Student: The target is the DUF5319 domain-containing protein from Umezawaea: MAEPEEDHEHPELGDEERAELVGDLSDLAVYQALLEPGGVRGIVVDCGECEEPHFHDWALLRASLEQLLHDGRMRPHEPAYDPDPSSYVTWEYCRGYADGVTASEEAR

The starting minibinder is: MRQYLANARRLQKFAREPGVSSPDYQKEMFRESNEALEEYRAEKRRIRNSGLSEEEKRRRIQAAYDEYYAKVLNSFKRLLAEALAQ

Folding the sequences together gives this model.
């Protein structure tokens, strides 16, 4: 008959996942502060199901993460309308930028 | 945390240094980051389409992700060092 349910189908967030989201929201605020003045409008996220990029302005991504934290549901917000892909970067770009700046500052 | 916010302000000040905020530096980083991303996406797709077990796929995709991030971080470090040496 039907396959047994697997643990990866849990819709609600555990305490550890919630703590990670709170950290992500804090990181997102830092990344926006560092990168928005240089013209970066937000973050591009790969959709795991469709493999298409979703472009989120800073505020839209923040709202999506806040919704996930509040409701435990992963519904993507609509992508930015007609985005210029050169204005969006991955989360990894943001993290590498912040980590690289930190490492360069510490090396001085 | 308050320490996290203080770190953000310090990084913001450093990021506004000439060279670090240069449009040329950011253009080079976009190019290198996008190349690394495309390599990662291609490798992830190859792994997903393989006959490996799901556990092995997860492990190999994580390794590919780690290599991708290492390339991005190393590109930032190298390009920042070049920008600061002016």
């Amino acid at each position: 008959m039907a396959e047994p349910e697997e643990d990866h189908e849990h819709p609600e967030l555990g305490d550890e996942e919630r703590a990670e989201l709170v950290g992500d929201l804090s990181d997102l605020a830092v990344y926006q502060a560092l990168l928005e003045p240089g013209g970066v409008r937000g973050i591009v996220v790969d959709c795991g199901e469709c493999e298409e990029p979703h472009f989120h302005d800073w505020a839209l991504l923040r709202a999506s993460l806040e919704q996930l934290l509040h409701d435990g549901r992963m519904r993507p917000h609509e992508p930015a309308y007609d985005p210029d892909p050169s204005s969006y970067v991955t989360w990894e770009y943001c993290r590498g930028y912040a980590d690289g700046v930190t490492a360069s500052e510490e090396a001085r | 945390m308050r320490q996290y916010l203080a770190n953000a302000r310090r990084l913001q000040k450093f990021a506004r240094e000439p060279g670090v905020s240069s449009p040329d530096y950011q253009k080079e980083m976009f190019r290198e980051s996008n190349e690394a991303l495309e390599e990662y996406r291609a490798e992830k797709r190859r792994i997903r389409n393989s006959g490996l077990s799901e556990e092995e796929k997860r492990r190999r995709i994580q390794a590919a992700y780690d290599e991708y991030y290492a390339k991005v971080l190393n590109s930032f470090k190298r390009l920042l060092a070049e920008a600061l040496a002016q």

Tutor: The structures and binding effects discussed here, however plausible, are computed rather than measured.

Student: What would you expect the binder mutations A15L+V72L+F76Y to do to binding strength?

Tutor: Probably weaken it. Binder F76, on helix 3, originally lies against target Y93, G96 and Y97, a patch that binder A15 and V72 graze. Enlarging all three may crowd it, but the mutant has no reliable bound model to confirm that.

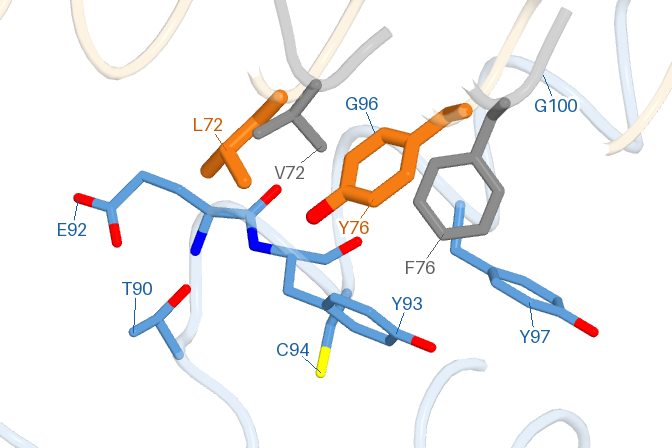
F76Y and V72L near target Y93, G96 and Y97, with old side chains gray, new ones orange and target residues blue. The close-ups each come from a single predicted structure, whose polar contacts are dashed; the description keeps to bonds found in a majority of the models.

Student: Give me a call on R41H+Y69H: keep, cut, or indifferent?

Tutor: Cut; predicted binding worsens. Binder R41 forms a salt bridge with target D46, while binder Y69 covers target E92, R95 and G96 and hydrogen-bonds to D99. Shorter, mostly neutral histidines may fill neither role, though their placement is uncertain.

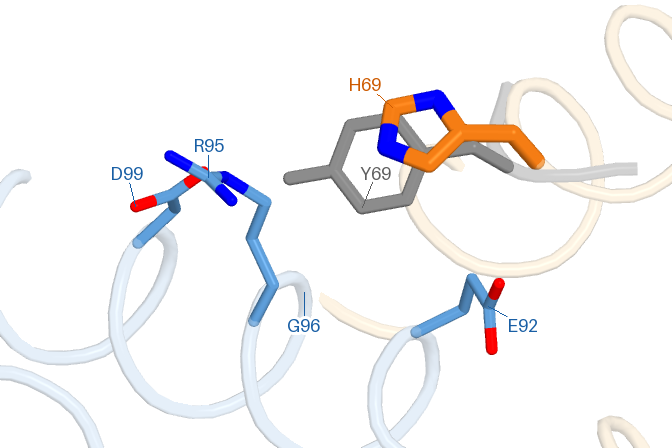
Y69H beside target E92, R95, G96 and D99.

Student: How would Y68F change engagement with the target?

Tutor: It leaves predicted engagement about the same, so Y68 stays. Phenylalanine loses the hydrogen bond to target T90 but still rests on E92, suggesting the hydroxyl is dispensable.

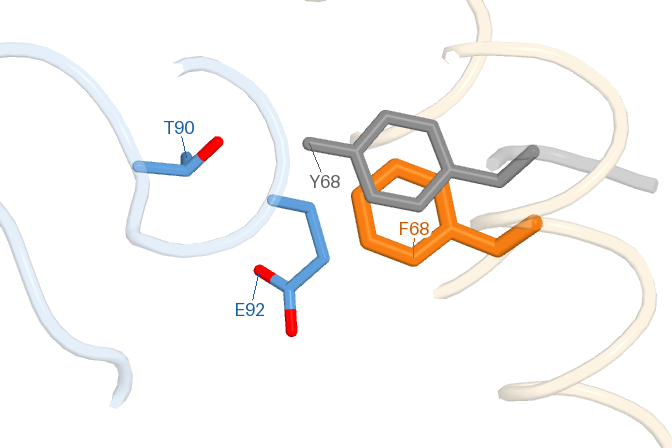
Y68F beside target T90 and E92.

Student: What should L11V+S33F do to binding, if anything?

Tutor: Probably weaken it. Binder L11, on helix 1, meets target L34 and T102, and binder S33, on helix 2, meets target Y93. Valine may fall short or phenylalanine may crowd; no dependable arrangement emerges to distinguish them.

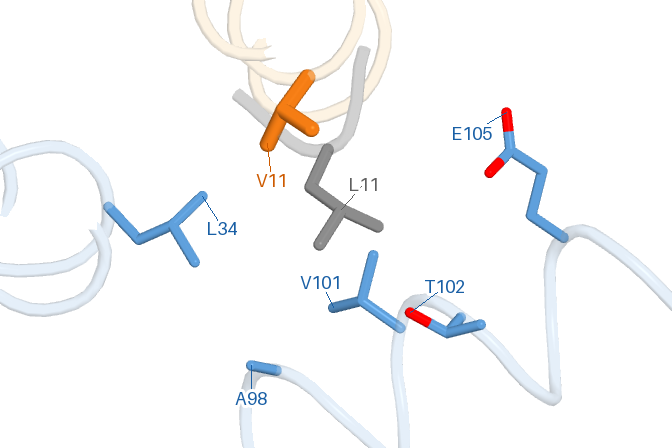
L11V overlaid on the earlier pose, near target L34, V101 and T102.

Student: Keep or cut R10H+A15M+L73H?

Tutor: Cut; modelled binding worsens. Originally, binder R10 pairs with target E105, binder A15 brushes target L34 and Y97, and binder L73 leans on target D99. The mutant cannot be placed confidently, so the cause is unresolved.

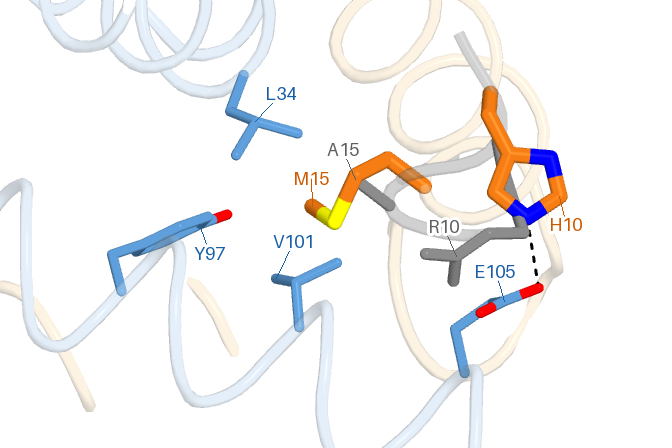
A15M and R10H near target L34, Y97, V101 and E105.

Student: How would R41N+Y69W affect engagement?

Tutor: It weakens predicted engagement. Asparagine cannot form the salt bridge to target D46, and tryptophan lacks the hydroxyl that tyrosine offers target D99. Either could matter, but the new contacts are uncertain.

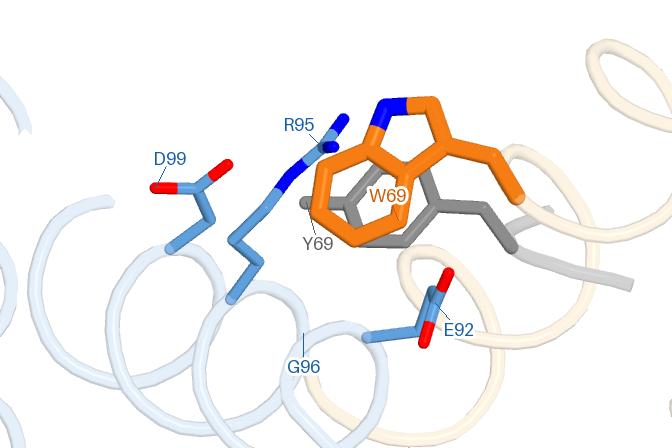
Y69W beside target E92, R95, G96 and D99.

Student: What do you expect from L11Y+Y65H+Y68K?

Tutor: Probably weaker binding, with no clear docking position. Both binder tyrosines originally rest on target E92. Replacing them may undo that packing, while a larger residue at binder position 11 may fit poorly against target L34 and T102.

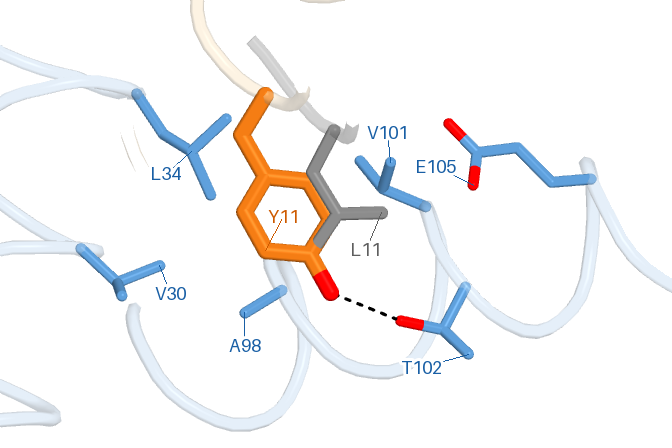
L11Y near target V30, L34, V101 and T102.

Student: What is your call on M29F+S33Y+R41D?

Tutor: Cut; computed binding worsens. Binder M29 and S33 both sit by target Y93, where two new rings could compete for room, and aspartate could repel target D46. Without a trustworthy pose, these remain guesses.

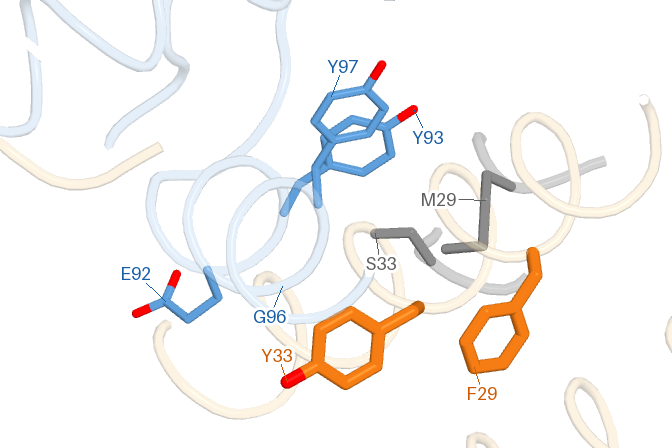
S33Y and M29F overlaid on the earlier pose, near target Y93 and Y97.

Student: How would F14P+F30D+Y68H alter engagement?

Tutor: It weakens predicted engagement and leaves the pose uncertain. Binder F14 originally spans target V101, S104, E105 and R108, binder F30 covers target V89 and Y93, and binder Y68 meets target T90 and E92. Proline may disrupt helix 1, and aspartate is poorly suited to a hydrophobic patch.

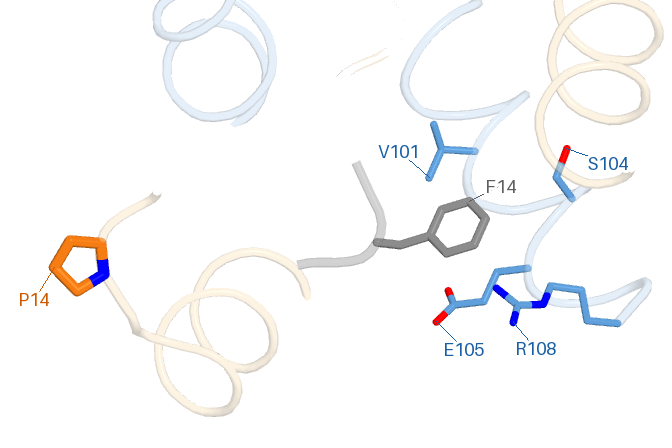
F14P overlaid on the earlier pose, near target V101, S104, E105 and R108.

Student: What would A15W+D24A+L84A do to binding strength?

Tutor: Probably strengthen it greatly, and this becomes the working design. Where alanine only grazes target L34 and Y97, tryptophan presses against both and hydrogen-bonds to Y97. Binder M29 also gains contact with target Y97, and binder Y69 bonds to the backbone of target R95. Binder positions 24 and 84 make no lasting contact, but the mutations arrive together, so tryptophan cannot take the credit.

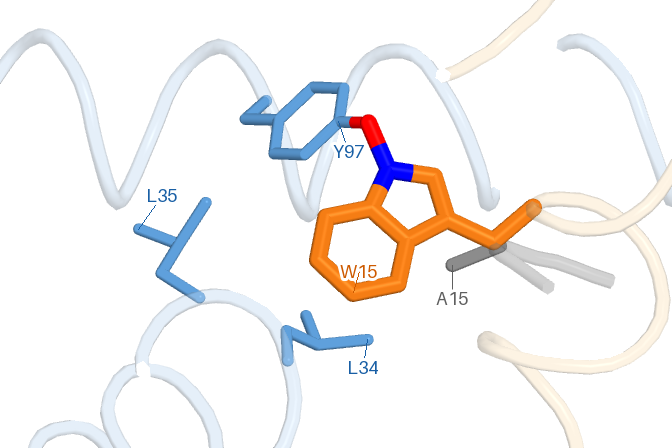
A15W beside target L34, L35 and Y97.

Student: Keep, cut, or indifferent on L37V?

Tutor: Cut; predicted binding worsens. Both side chains only skim target T90. Elsewhere, binder F14 loses target S104 while other contacts form, so the contacts offer no clear explanation.

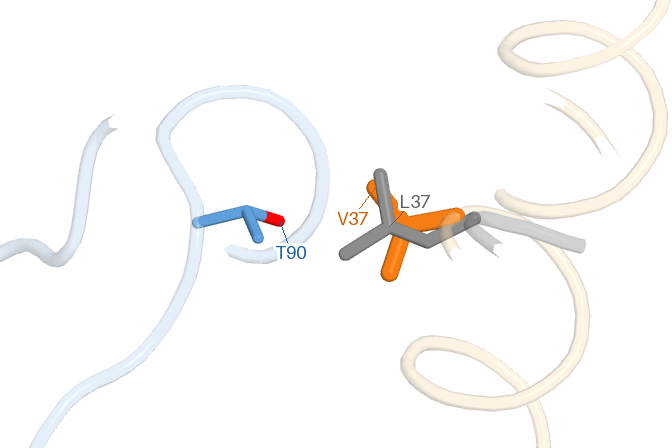
L37V beside target T90.

Student: How would R10A+L11P+K77G change engagement?

Tutor: It sharply weakens modelled engagement, with no convincing pose. The replaced side chains pair with target E105, rest on L34 and V101, and brush G100 and A103, respectively. Proline and glycine both tend to destabilize helices, a plausible cause.

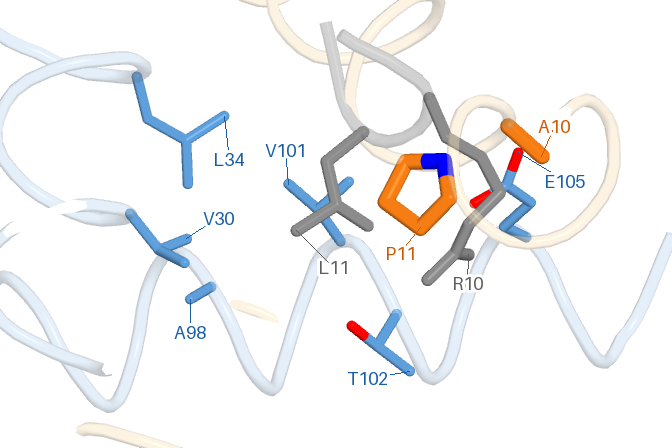
L11P and R10A overlaid on the earlier pose, near target L34, V101 and E105.

Student: What would you expect Y65A to do?

Tutor: Probably weaken binding greatly. Alanine on helix 3 still touches target E92 but loses the hydrogen bond to it. Binder M29 and F30 also lose their respective contacts with target Y93 and V89, suggesting the tyrosine helps seat the wider interface.

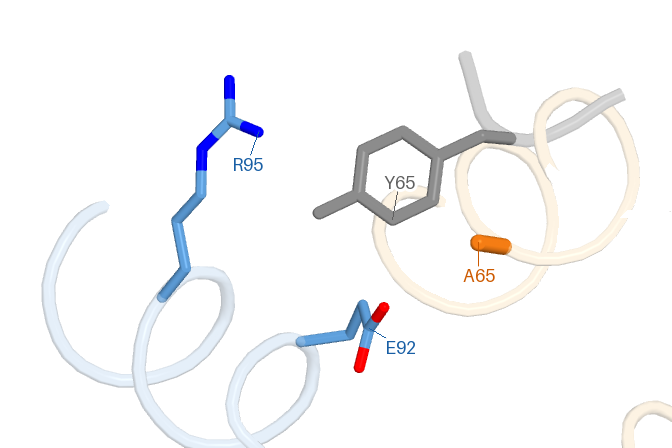
Y65A beside target E92 and R95.

Student: Your call on R41D alone?

Tutor: Cut; predicted binding is far worse, and no reliable pose remains. The arginine on helix 2 pairs with D46 on a target strand, so reversing its charge likely turns attraction into repulsion.

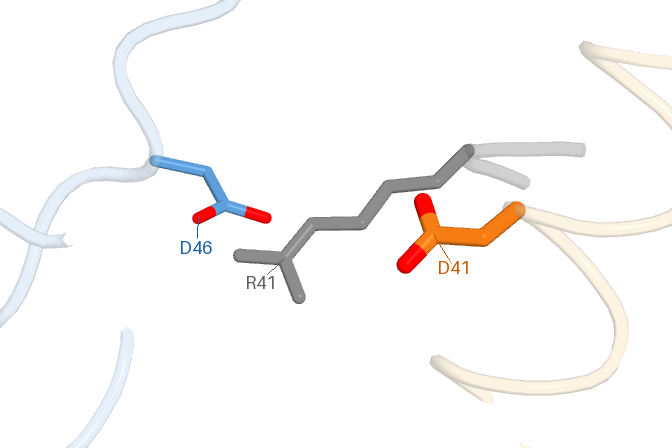
R41D beside target D46.

Student: How would engagement respond to L11V+W15Q?

Tutor: It is predicted to weaken greatly. Binder position 11 moves from target L34 and V101 to A29 and V30, while position 15 leaves target L34 and Y97 and merely grazes A33. Helix 1 may be seated differently, though neither mutation is isolated.

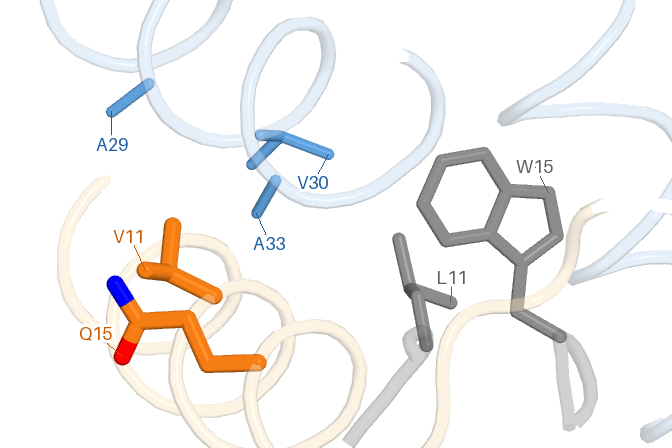
L11V and W15Q near target A29, V30 and A33, with the old binder overlaid on the new pose.

Student: What should R10A+E28Q do to binding?

Tutor: Probably strengthen it, and this becomes the working design. Alanine trades the salt bridge with target E105 for simple packing, while binder position 28 stays off the interface. Binder M1 and Y4 gain contacts with target G23 and D27, although binder R2 approaches the like-charged target R95. Helix 1 may settle better, but either mutation could be responsible.

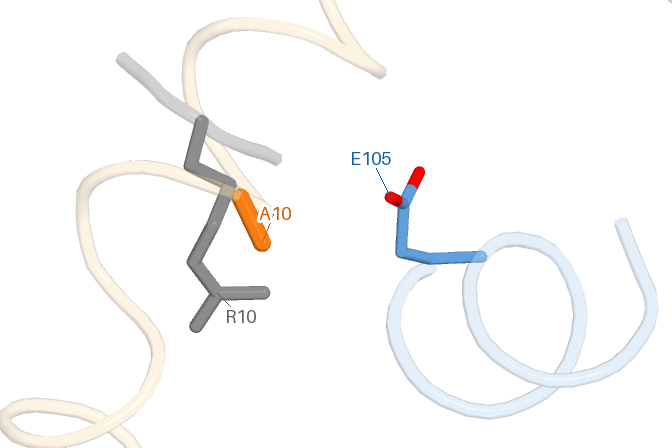
R10A beside target E105.

Student: Keep or cut M29Y?

Tutor: Cut; computed binding is much worse. Methionine lies against target Y93 and Y97, whereas tyrosine touches and hydrogen-bonds to target E66 in a shifted pose. That aromatic patch may accommodate a flexible chain better than a rigid ring.

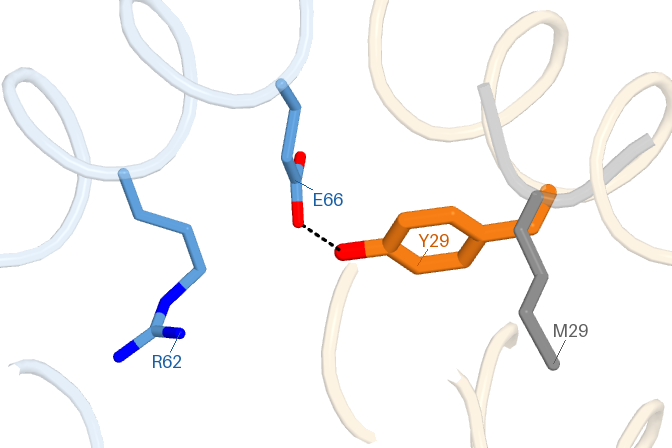
M29Y near target R62 and E66, with the old binder overlaid on the new pose.

Student: How would L11S+W15I+F76S affect engagement?

Tutor: It greatly weakens predicted engagement. The binder shifts, and its positions 11 and 15 lose steady contact. Position 76 swaps packing across target Y93, G96 and Y97 for a hydrogen bond to the G96 backbone, probably poor compensation for so much hydrophobic surface.

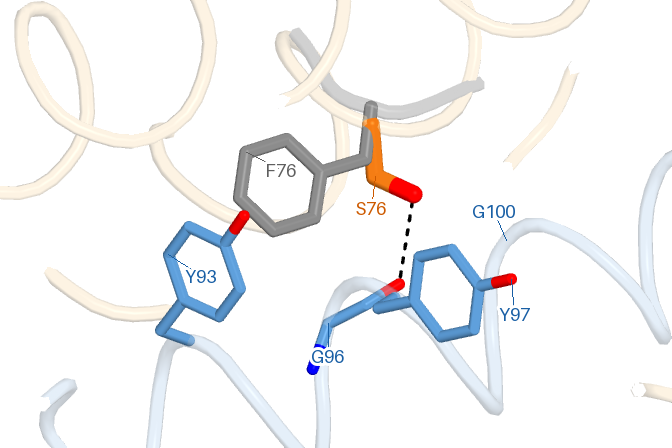
F76S near target Y93, G96, Y97 and G100.

Student: What would you expect W15A to do to binding?

Tutor: Probably strengthen it, so it joins the working design. Alanine only brushes target L34 and Y97, which tryptophan covers, but binder F14 gains packing with target E105 and the backbone of binder A84 hydrogen-bonds to target R108. Tryptophan appears unnecessary in this background, and removing it may let other contacts settle.

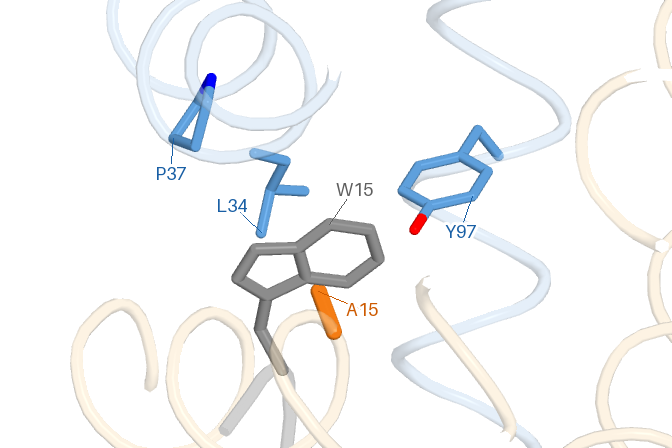
W15A near target L34, P37 and Y97.

Student: Which design comes out best overall?

Tutor: The one carrying R10A+D24A+E28Q+L84A, with position 15 back to alanine, which is predicted to bind far better than the start: MRQYLANARALQKFAREPGVSSPAYQKQMFRESNEALEEYRAEKRRIRNSGLSEEEKRRRIQAAYDEYYAKVLNSFKRLLAEAAAQ

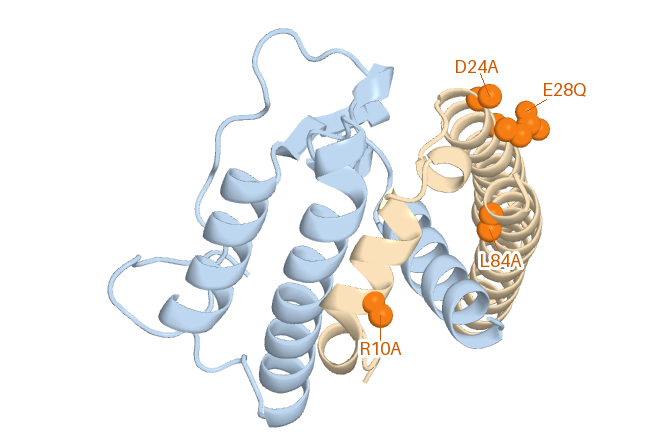
The final complex, with the target pale blue, the binder pale orange and side chains that differ from the start as orange spheres.

Student: What does this target want from a binder?

Tutor: The predictions favor aromatic and hydrophobic side chains along the target helix from E92 to E105. Binder F30, F76 and a flexible M29 gather around target Y93, while binder L11, F14 and L80 cover target V101. Binder tyrosines 65 and 69 add hydrogen bonds to target E92 and D99, and a positive R41 complements target D46. Single mutations support binder M29, R41 and Y65 most directly, and also favor leucine over valine at 37.

Alanine suits binder positions 10 and 15 in the best design, and the hydroxyl at 68 seems optional. The predictions argue against a negative charge at 41, tyrosine at 29 and alanine at 65. Less certainly, since those mutations come in groups, they also disfavor prolines in helix 1 and small or polar replacements at 11, 30 and 76.